# Shaping a nanobody interface for mouse NUDT22

How can a binder suit a surface that mixes greasy side chains, charged groups and the polar backbone of a β-strand? That is the problem posed by this site on the Nudix hydrolase domain of mouse NUDT22, a uridine diphosphate glucose pyrophosphatase. Every structure and effect on binding described here is computed, not measured in a laboratory.

Target sequence: ADPLGVGAALVTADDFLVFLRRSQQVAEAPGLVDVPGGHPEPQALCSGGIPRHKDLPGLLVVRELFSSVLQEICDEVNLPLHTLSQPLLLGIACNETSAGRASAEFYVQCSLTSEEVRSYYLSGGPEAHESTGIIFVETQRVQRLQETEMWAQLCPSAKGAILLYNRH

Starting nanobody: EVKLVESGGGLVQPGGSLRLSCAASGRTSLIIGMGWYRQTPGKQRDLVAGITRGGSTSYGDSVKGRFTISRDNTKNTVYLQMNSLKPEDTAVYYCAAGLRLGESVIEFGYWGQGTQVTVSS

In silico complex, binder last:
Amino acid sequence: ADPLGVGAALVTADDFLVFLRRSQQVAEAPGLVDVPGGHPEPQALCSGGIPRHKDLPGLLVVRELFSSVLQEICDEVNLPLHTLSQPLLLGIACNETSAGRASAEFYVQCSLTSEEVRSYYLSGGPEAHESTGIIFVETQRVQRLQETEMWAQLCPSAKGAILLYNRH
Amino acid sequence: EVKLVESGGGLVQPGGSLRLSCAASGRTSLIIGMGWYRQTPGKQRDLVAGITRGGSTSYGDSVKGRFTISRDNTKNTVYLQMNSLKPEDTAVYYCAAGLRLGESVIEFGYWGQGTQVTVSS
Repeated sequence: ADPLGVGAALVTADDFLVFLRRSQQVAEAPGLVDVPGGHPEPQALCSGGIPRHKDLPGLLVVRELFSSVLQEICDEVNLPLHTLSQPLLLGIACNETSAGRASAEFYVQCSLTSEEVRSYYLSGGPEAHESTGIIFVETQRVQRLQETEMWAQLCPSAKGAILLYNRH
Repeated sequence: EVKLVESGGGLVQPGGSLRLSCAASGRTSLIIGMGWYRQTPGKQRDLVAGITRGGSTSYGDSVKGRFTISRDNTKNTVYLQMNSLKPEDTAVYYCAAGLRLGESVIEFGYWGQGTQVTVSS
């Protein structure tokens, strides 16, 4: 099954959006650029056991997505939870050509500067995260990101997140 | 892509000195800064020192006054001169780099393989 993904337009206190470089060793979108996020684990979305994904109630899944996006940011970018705002849901990115995959895309503000975020990410070393690098782009330049060479390097979920971010 | 190779680690007595080197190869013209982190088992990597292409330096609090970072642009190499070494400086030292990949796109996460420094009597 293809569970609903989560992703975040994560903005630093000095107005940079955070992106992550995907590993060259993965099968899906190797070496492309993504936003922080992931796929919530079924056990994290349900208490008590491993229910079949088709049995998860829609409202329960939506509420858990908000906490899951924060957890994915903490796990992958190595940021303290208290530095992150409550997420704002920007929308759902869905692509007909991507085998029906969908991602909930959120806006999250971080109280740390891009330099501080970089320090937290790097202090974990390469073994602390699946991504291989962290990228910062000023939010004012994100408005026209689709006109840049970087746009071609963004995976579909990241493109969706940026389009939603630019309209919010 | 960029490859970073550290050298110069080893065993030294307290109060001694070592000089670490990090040689960069590949697309080194993209490098906007290089630096050193260190890691002891079970802990995160701590910033030791950094130097930008423009020559600005930074140091972790525990090494200020004892360590000096410098750069040789003609060889794409940065050095860490470590003086007055203490047992607490024992760690694997990793070189790290940041690259400019586009006008407003800077990527961090380029690491060397590390070199061991052991300060012991």

Numbering runs sequentially along each chain, without an antibody scheme. Each mutant makes one change to the incumbent, the best design so far.

## 1. L101D

Binder L101, in the CDR3 loop, only grazes target R21. Would L101D be expected to raise or lower binding?

Result: Lower it, most likely by a lot. The mutant cannot be placed reliably on the target. The faint original contact does not explain so large a loss.

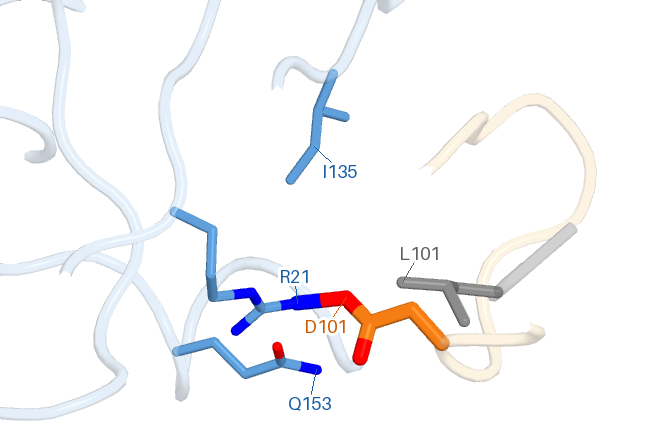
L101D with target R21, I135 and Q153, showing the old side chain in gray, the new in orange and target residues in blue. These views use one predicted model apiece and draw its polar contacts as dashes; the text goes by what most predictions agree on, which may be fewer bonds.

## 2. E107Y

Binder E107, in CDR3, lies against target I135 and R21, forming a salt bridge with the latter. Is E107Y likely to hurt the interaction?

Result: Yes, it is predicted to hurt badly. No dependable binding arrangement emerges, plausibly because neutral, bulky tyrosine cannot replace the charge pairing.

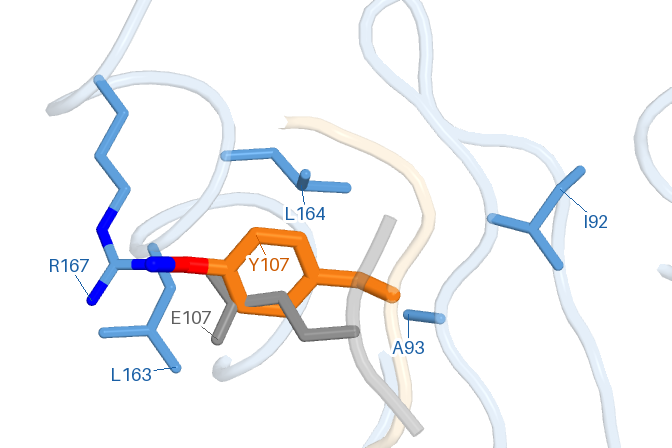
E107Y, with the old binder laid onto the new pose, near target I92, A93, L163, L164 and R167.

## 3. G109D

Binder G109, in CDR3, brushes target L122, T132 and G133. True or false: G109D strengthens predicted binding.

Result: False; predicted binding gets much weaker, and the binder's placement becomes uncertain. There may be little room for a charged side chain, or the loop may need glycine's flexibility.

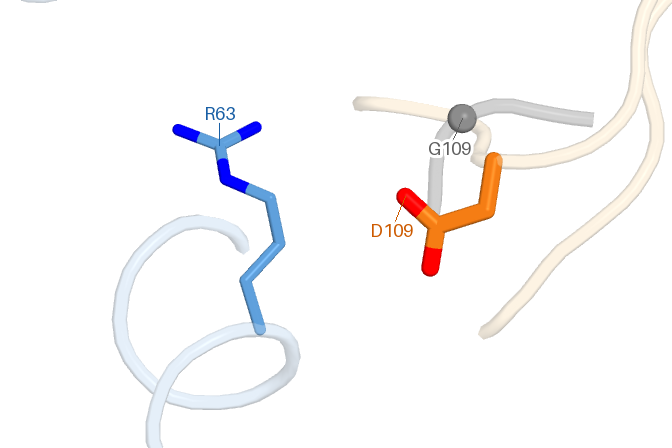
G109D, with the old binder laid onto the new pose, near target R63.

## 4. F108S

Binder F108, in CDR3, rests against target R118, L122, I134 and F136, and shares a backbone hydrogen bond with I134. Does F108S push modelled affinity up or down?

Result: Sharply down, by prediction. Serine keeps the backbone bond and adds a hydrogen bond to R118, but loses the packing against I134 and F136. A small polar group probably leaves this hydrophobic patch underfilled.

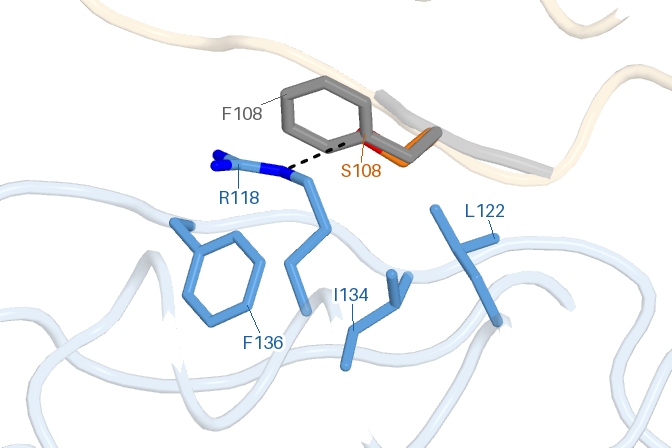
F108S with target R118, L122, I134 and F136.

## 5. E103W

Binder E103, in CDR3, leans against target R141 and forms a salt bridge with it. Would E103W be expected to raise or lower binding?

Result: Lower it greatly, most likely. The modelled complex is too uncertain to read, but losing the negative partner for R141 is a plausible cause.

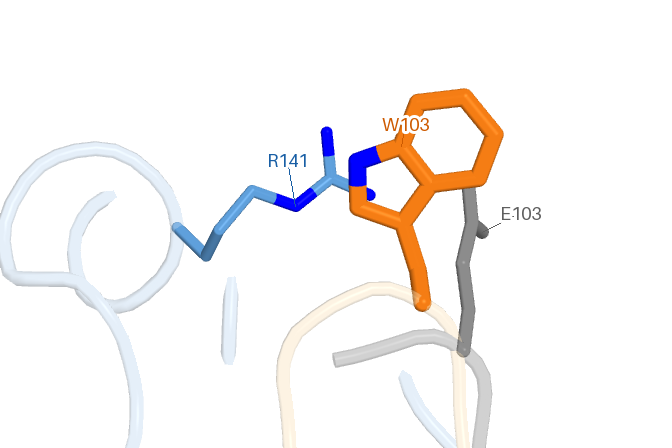
E103W with target R141.

## 6. F108H

Binder F108 sets its ring among target R118, L122, I134 and F136. Is F108H likely to hurt the interaction?

Result: No, the predicted interaction stays about the same, and the incumbent stands. Histidine loses packing against I134 but keeps the backbone bond and the other contacts. Its flat ring, unlike serine, still reaches F136, which may explain the tolerance.

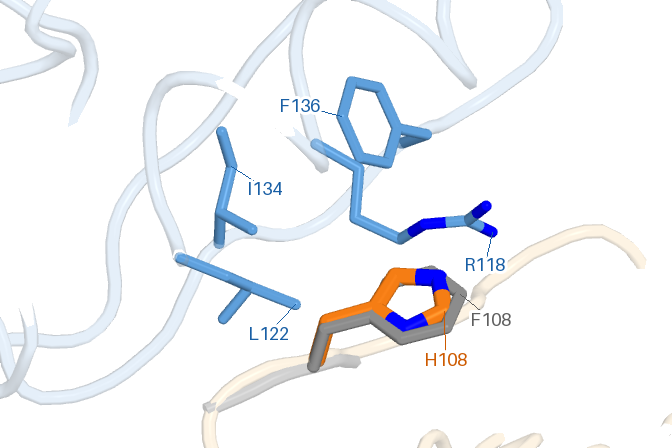
F108H with target R118, L122, I134 and F136.

## 7. S104G

Binder S104, in CDR3, touches target R141 and hydrogen-bonds to it. True or false: S104G strengthens predicted binding.

Result: True, predicted binding improves, and this mutant becomes the incumbent. Glycine gives up the hydrogen bond and only skims target F136, V137, E138 and R141, while binder V105 gains contact with V137. Removing the side chain may let the loop settle along the target strand.

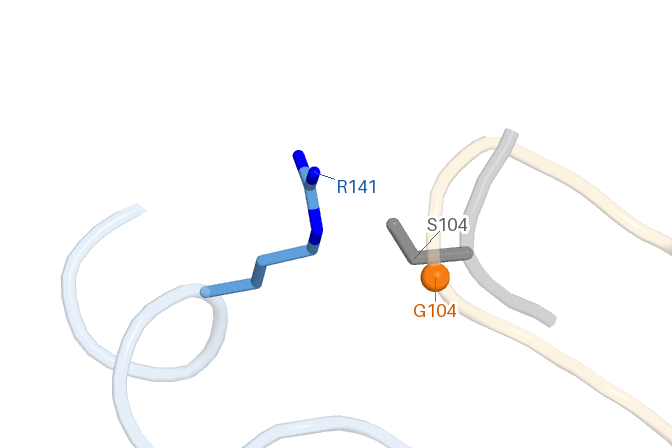
S104G with target R141.

## 8. F108Q

In the new incumbent, binder F108 contacts target R118, L122 and F136 and keeps its backbone bond to I134. Does F108Q push modelled affinity up or down?

Result: Modelled affinity goes far down. Glutamine preserves the backbone bond and meets R118, L122 and I134, but loses F136. A flexible polar chain seems a poor substitute for a ring.

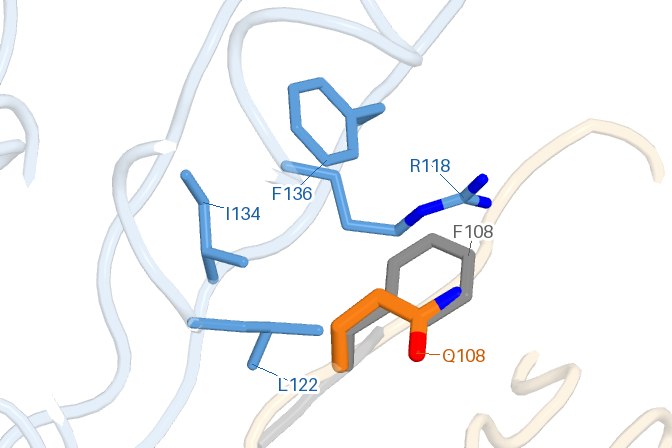
F108Q with target R118, L122, I134 and F136.

## 9. F108V

Binder F108 spans target R118, L122 and F136. Would F108V, which keeps the position hydrophobic, be expected to raise or lower binding?

Result: Lower it, with a large predicted loss. Like glutamine, valine holds the backbone bond and packs against target I134 instead of F136. Hydrophobicity alone appears insufficient without a ring's reach and shape.

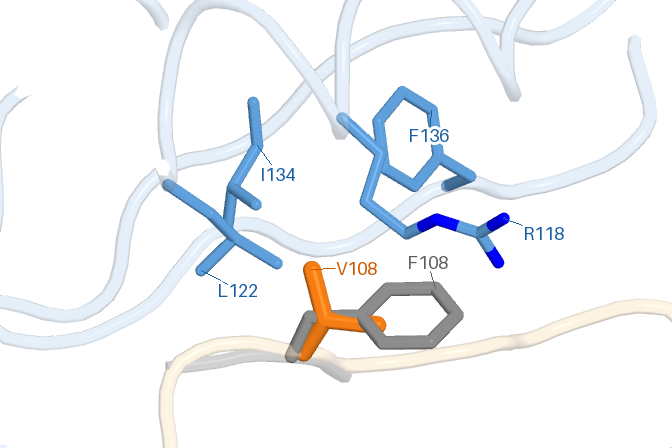
F108V with target R118, L122, I134 and F136.

## 10. F108W

Binder F108 presents a single ring to target R118, L122 and F136. Is F108W, with its larger double ring, likely to hurt the interaction?

Result: No, computed binding is about the same, so the incumbent keeps phenylalanine. Tryptophan retains those contacts and the backbone bond to target I134, supporting the idea that an aromatic ring reaching F136 is what matters.

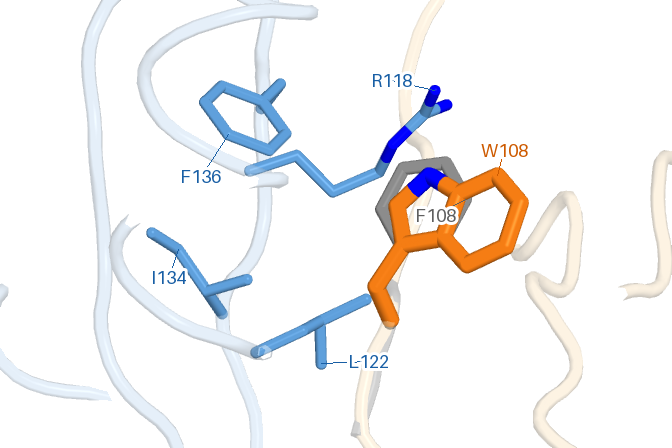
F108W with target R118, L122, I134 and F136.

## 11. G104D

Binder G104 makes only glancing contact with target F136, V137, E138 and R141. True or false: G104D strengthens predicted binding.

Result: False; predicted binding gets weaker. Aspartate forms a salt bridge with R141, but binder E103 loses its own, and binder V105 loses contact with V137. The new charge apparently displaces an existing interaction instead of adding to it.

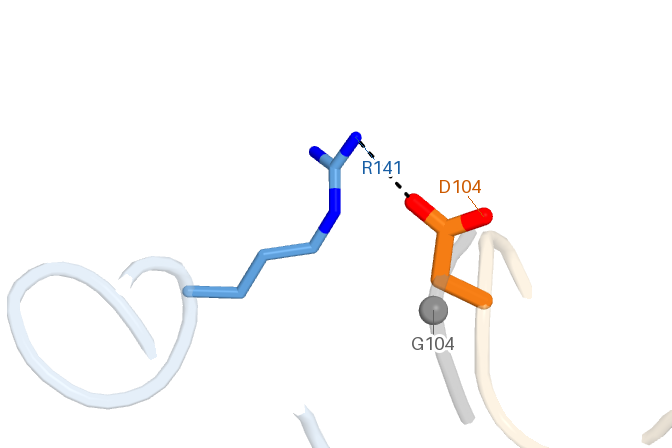
G104D with target R141.

## 12. G33E

Binder G33, in CDR1, has no consistent contact with the target. Does G33E push modelled affinity up or down?

Result: Up, by prediction, and G33E joins S104G in the incumbent. Glutamate forms a salt bridge with target R118, on a helix. It probably helps by supplying an opposite charge from a previously unused position.

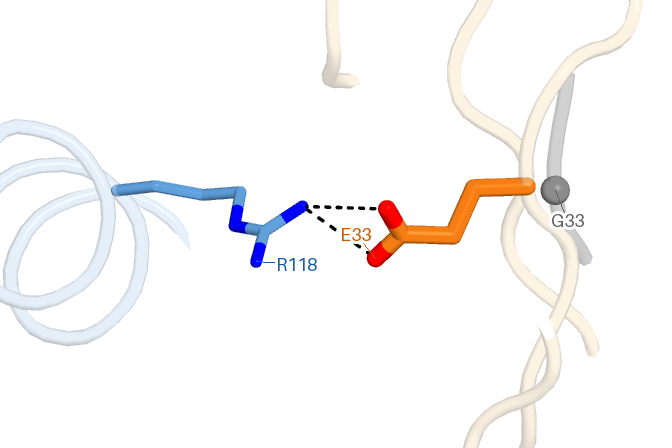
G33E with target R118.

## 13. I106Y

Binder I106, in CDR3, holds target F136 through a hydrogen bond between their backbones. Would I106Y be expected to raise or lower binding?

Result: Raise it, most likely, and the change is carried forward. Tyrosine keeps that bond and reaches target F16, suggesting useful aromatic packing. Hydrogen bonds involving the backbone also appear between binder E103 and target R141, and between binder G104 and target E138.

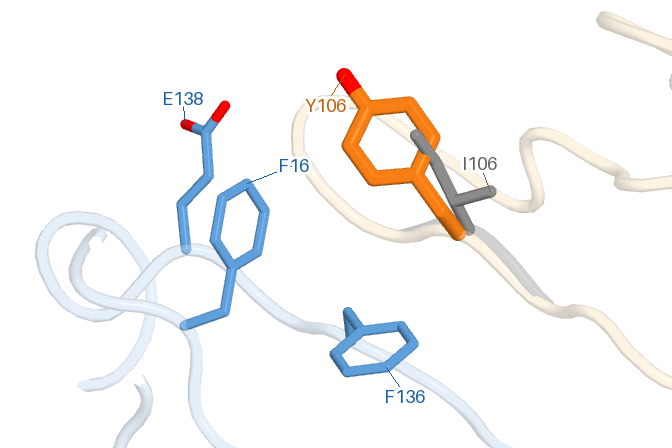
I106Y with target F16, F136 and E138.

## 14. G104F

Binder G104 now shares a backbone hydrogen bond with target E138. Is G104F likely to hurt the interaction?

Result: Yes, it is predicted to hurt. Phenylalanine lies against target E138 and R141, but the backbone bond disappears and binder E103 loses its hold on R141. As with aspartate, the added side chain seems to interfere with its neighbour.

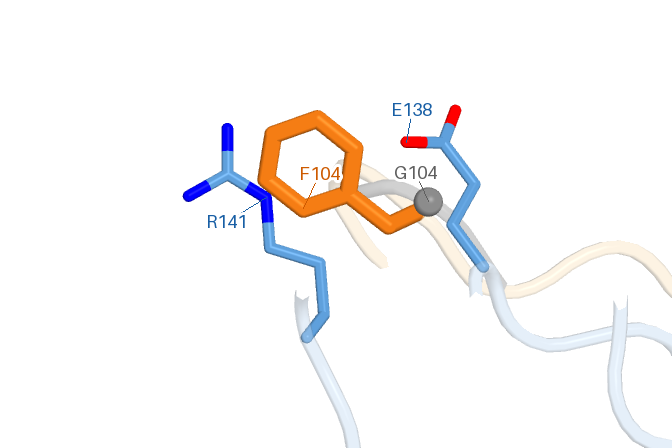
G104F with target E138 and R141.

## 15. S58T

Binder S58, in CDR2, makes no lasting contact with the target. True or false: S58T strengthens predicted binding.

Result: False; predicted binding is essentially unchanged, and the incumbent stays. Threonine does not engage the target either, so its extra methyl group probably has little to act on.

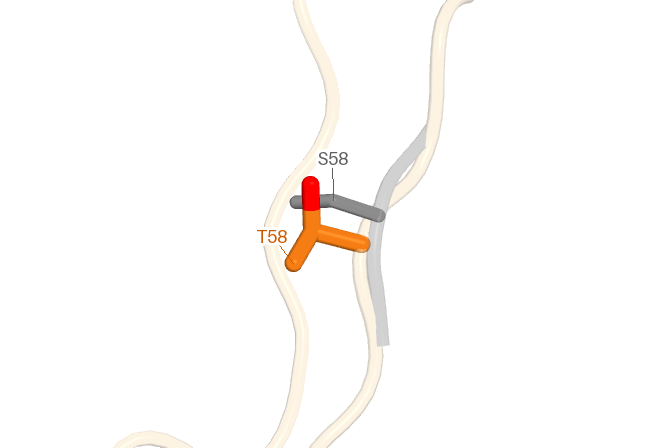
S58T, with no target residue close enough to be drawn.

## What this target wants from a binder

The best design combines G33E, S104G and I106Y. It is predicted to bind far better than the start, with a confidently modelled interface.

Final sequence: EVKLVESGGGLVQPGGSLRLSCAASGRTSLIIEMGWYRQTPGKQRDLVAGITRGGSTSYGDSVKGRFTISRDNTKNTVYLQMNSLKPEDTAVYYCAAGLRLGEGVYEFGYWGQGTQVTVSS

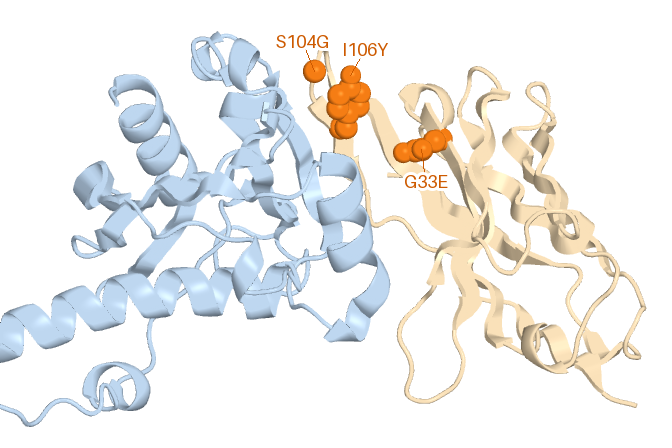
The final complex, with the target pale blue, the binder pale orange and the side chains that differ from the start as orange spheres.

The predictions favor a CDR3 that runs along the target strand, with the backbones of binder positions 104, 106 and 108 bonded to target E138, F136 and I134, respectively. Around this core they favor glutamates facing arginines: binder E33 with target R118, E103 with R141, and E107 with R21. Binder V105 and framework residues Y37, Q44, R45 and W111 add packing, although their preferences are untested.

Binder position 108 does best with a ring that reaches target F136, whether phenylalanine, histidine or tryptophan. Tyrosine is favored over isoleucine at 106, and glycine leads at 104. The predictions argue against non-aromatic residues at 108, side chains at 104 that displace E103, aromatics in place of E103 or E107, and aspartate at 101 or 109.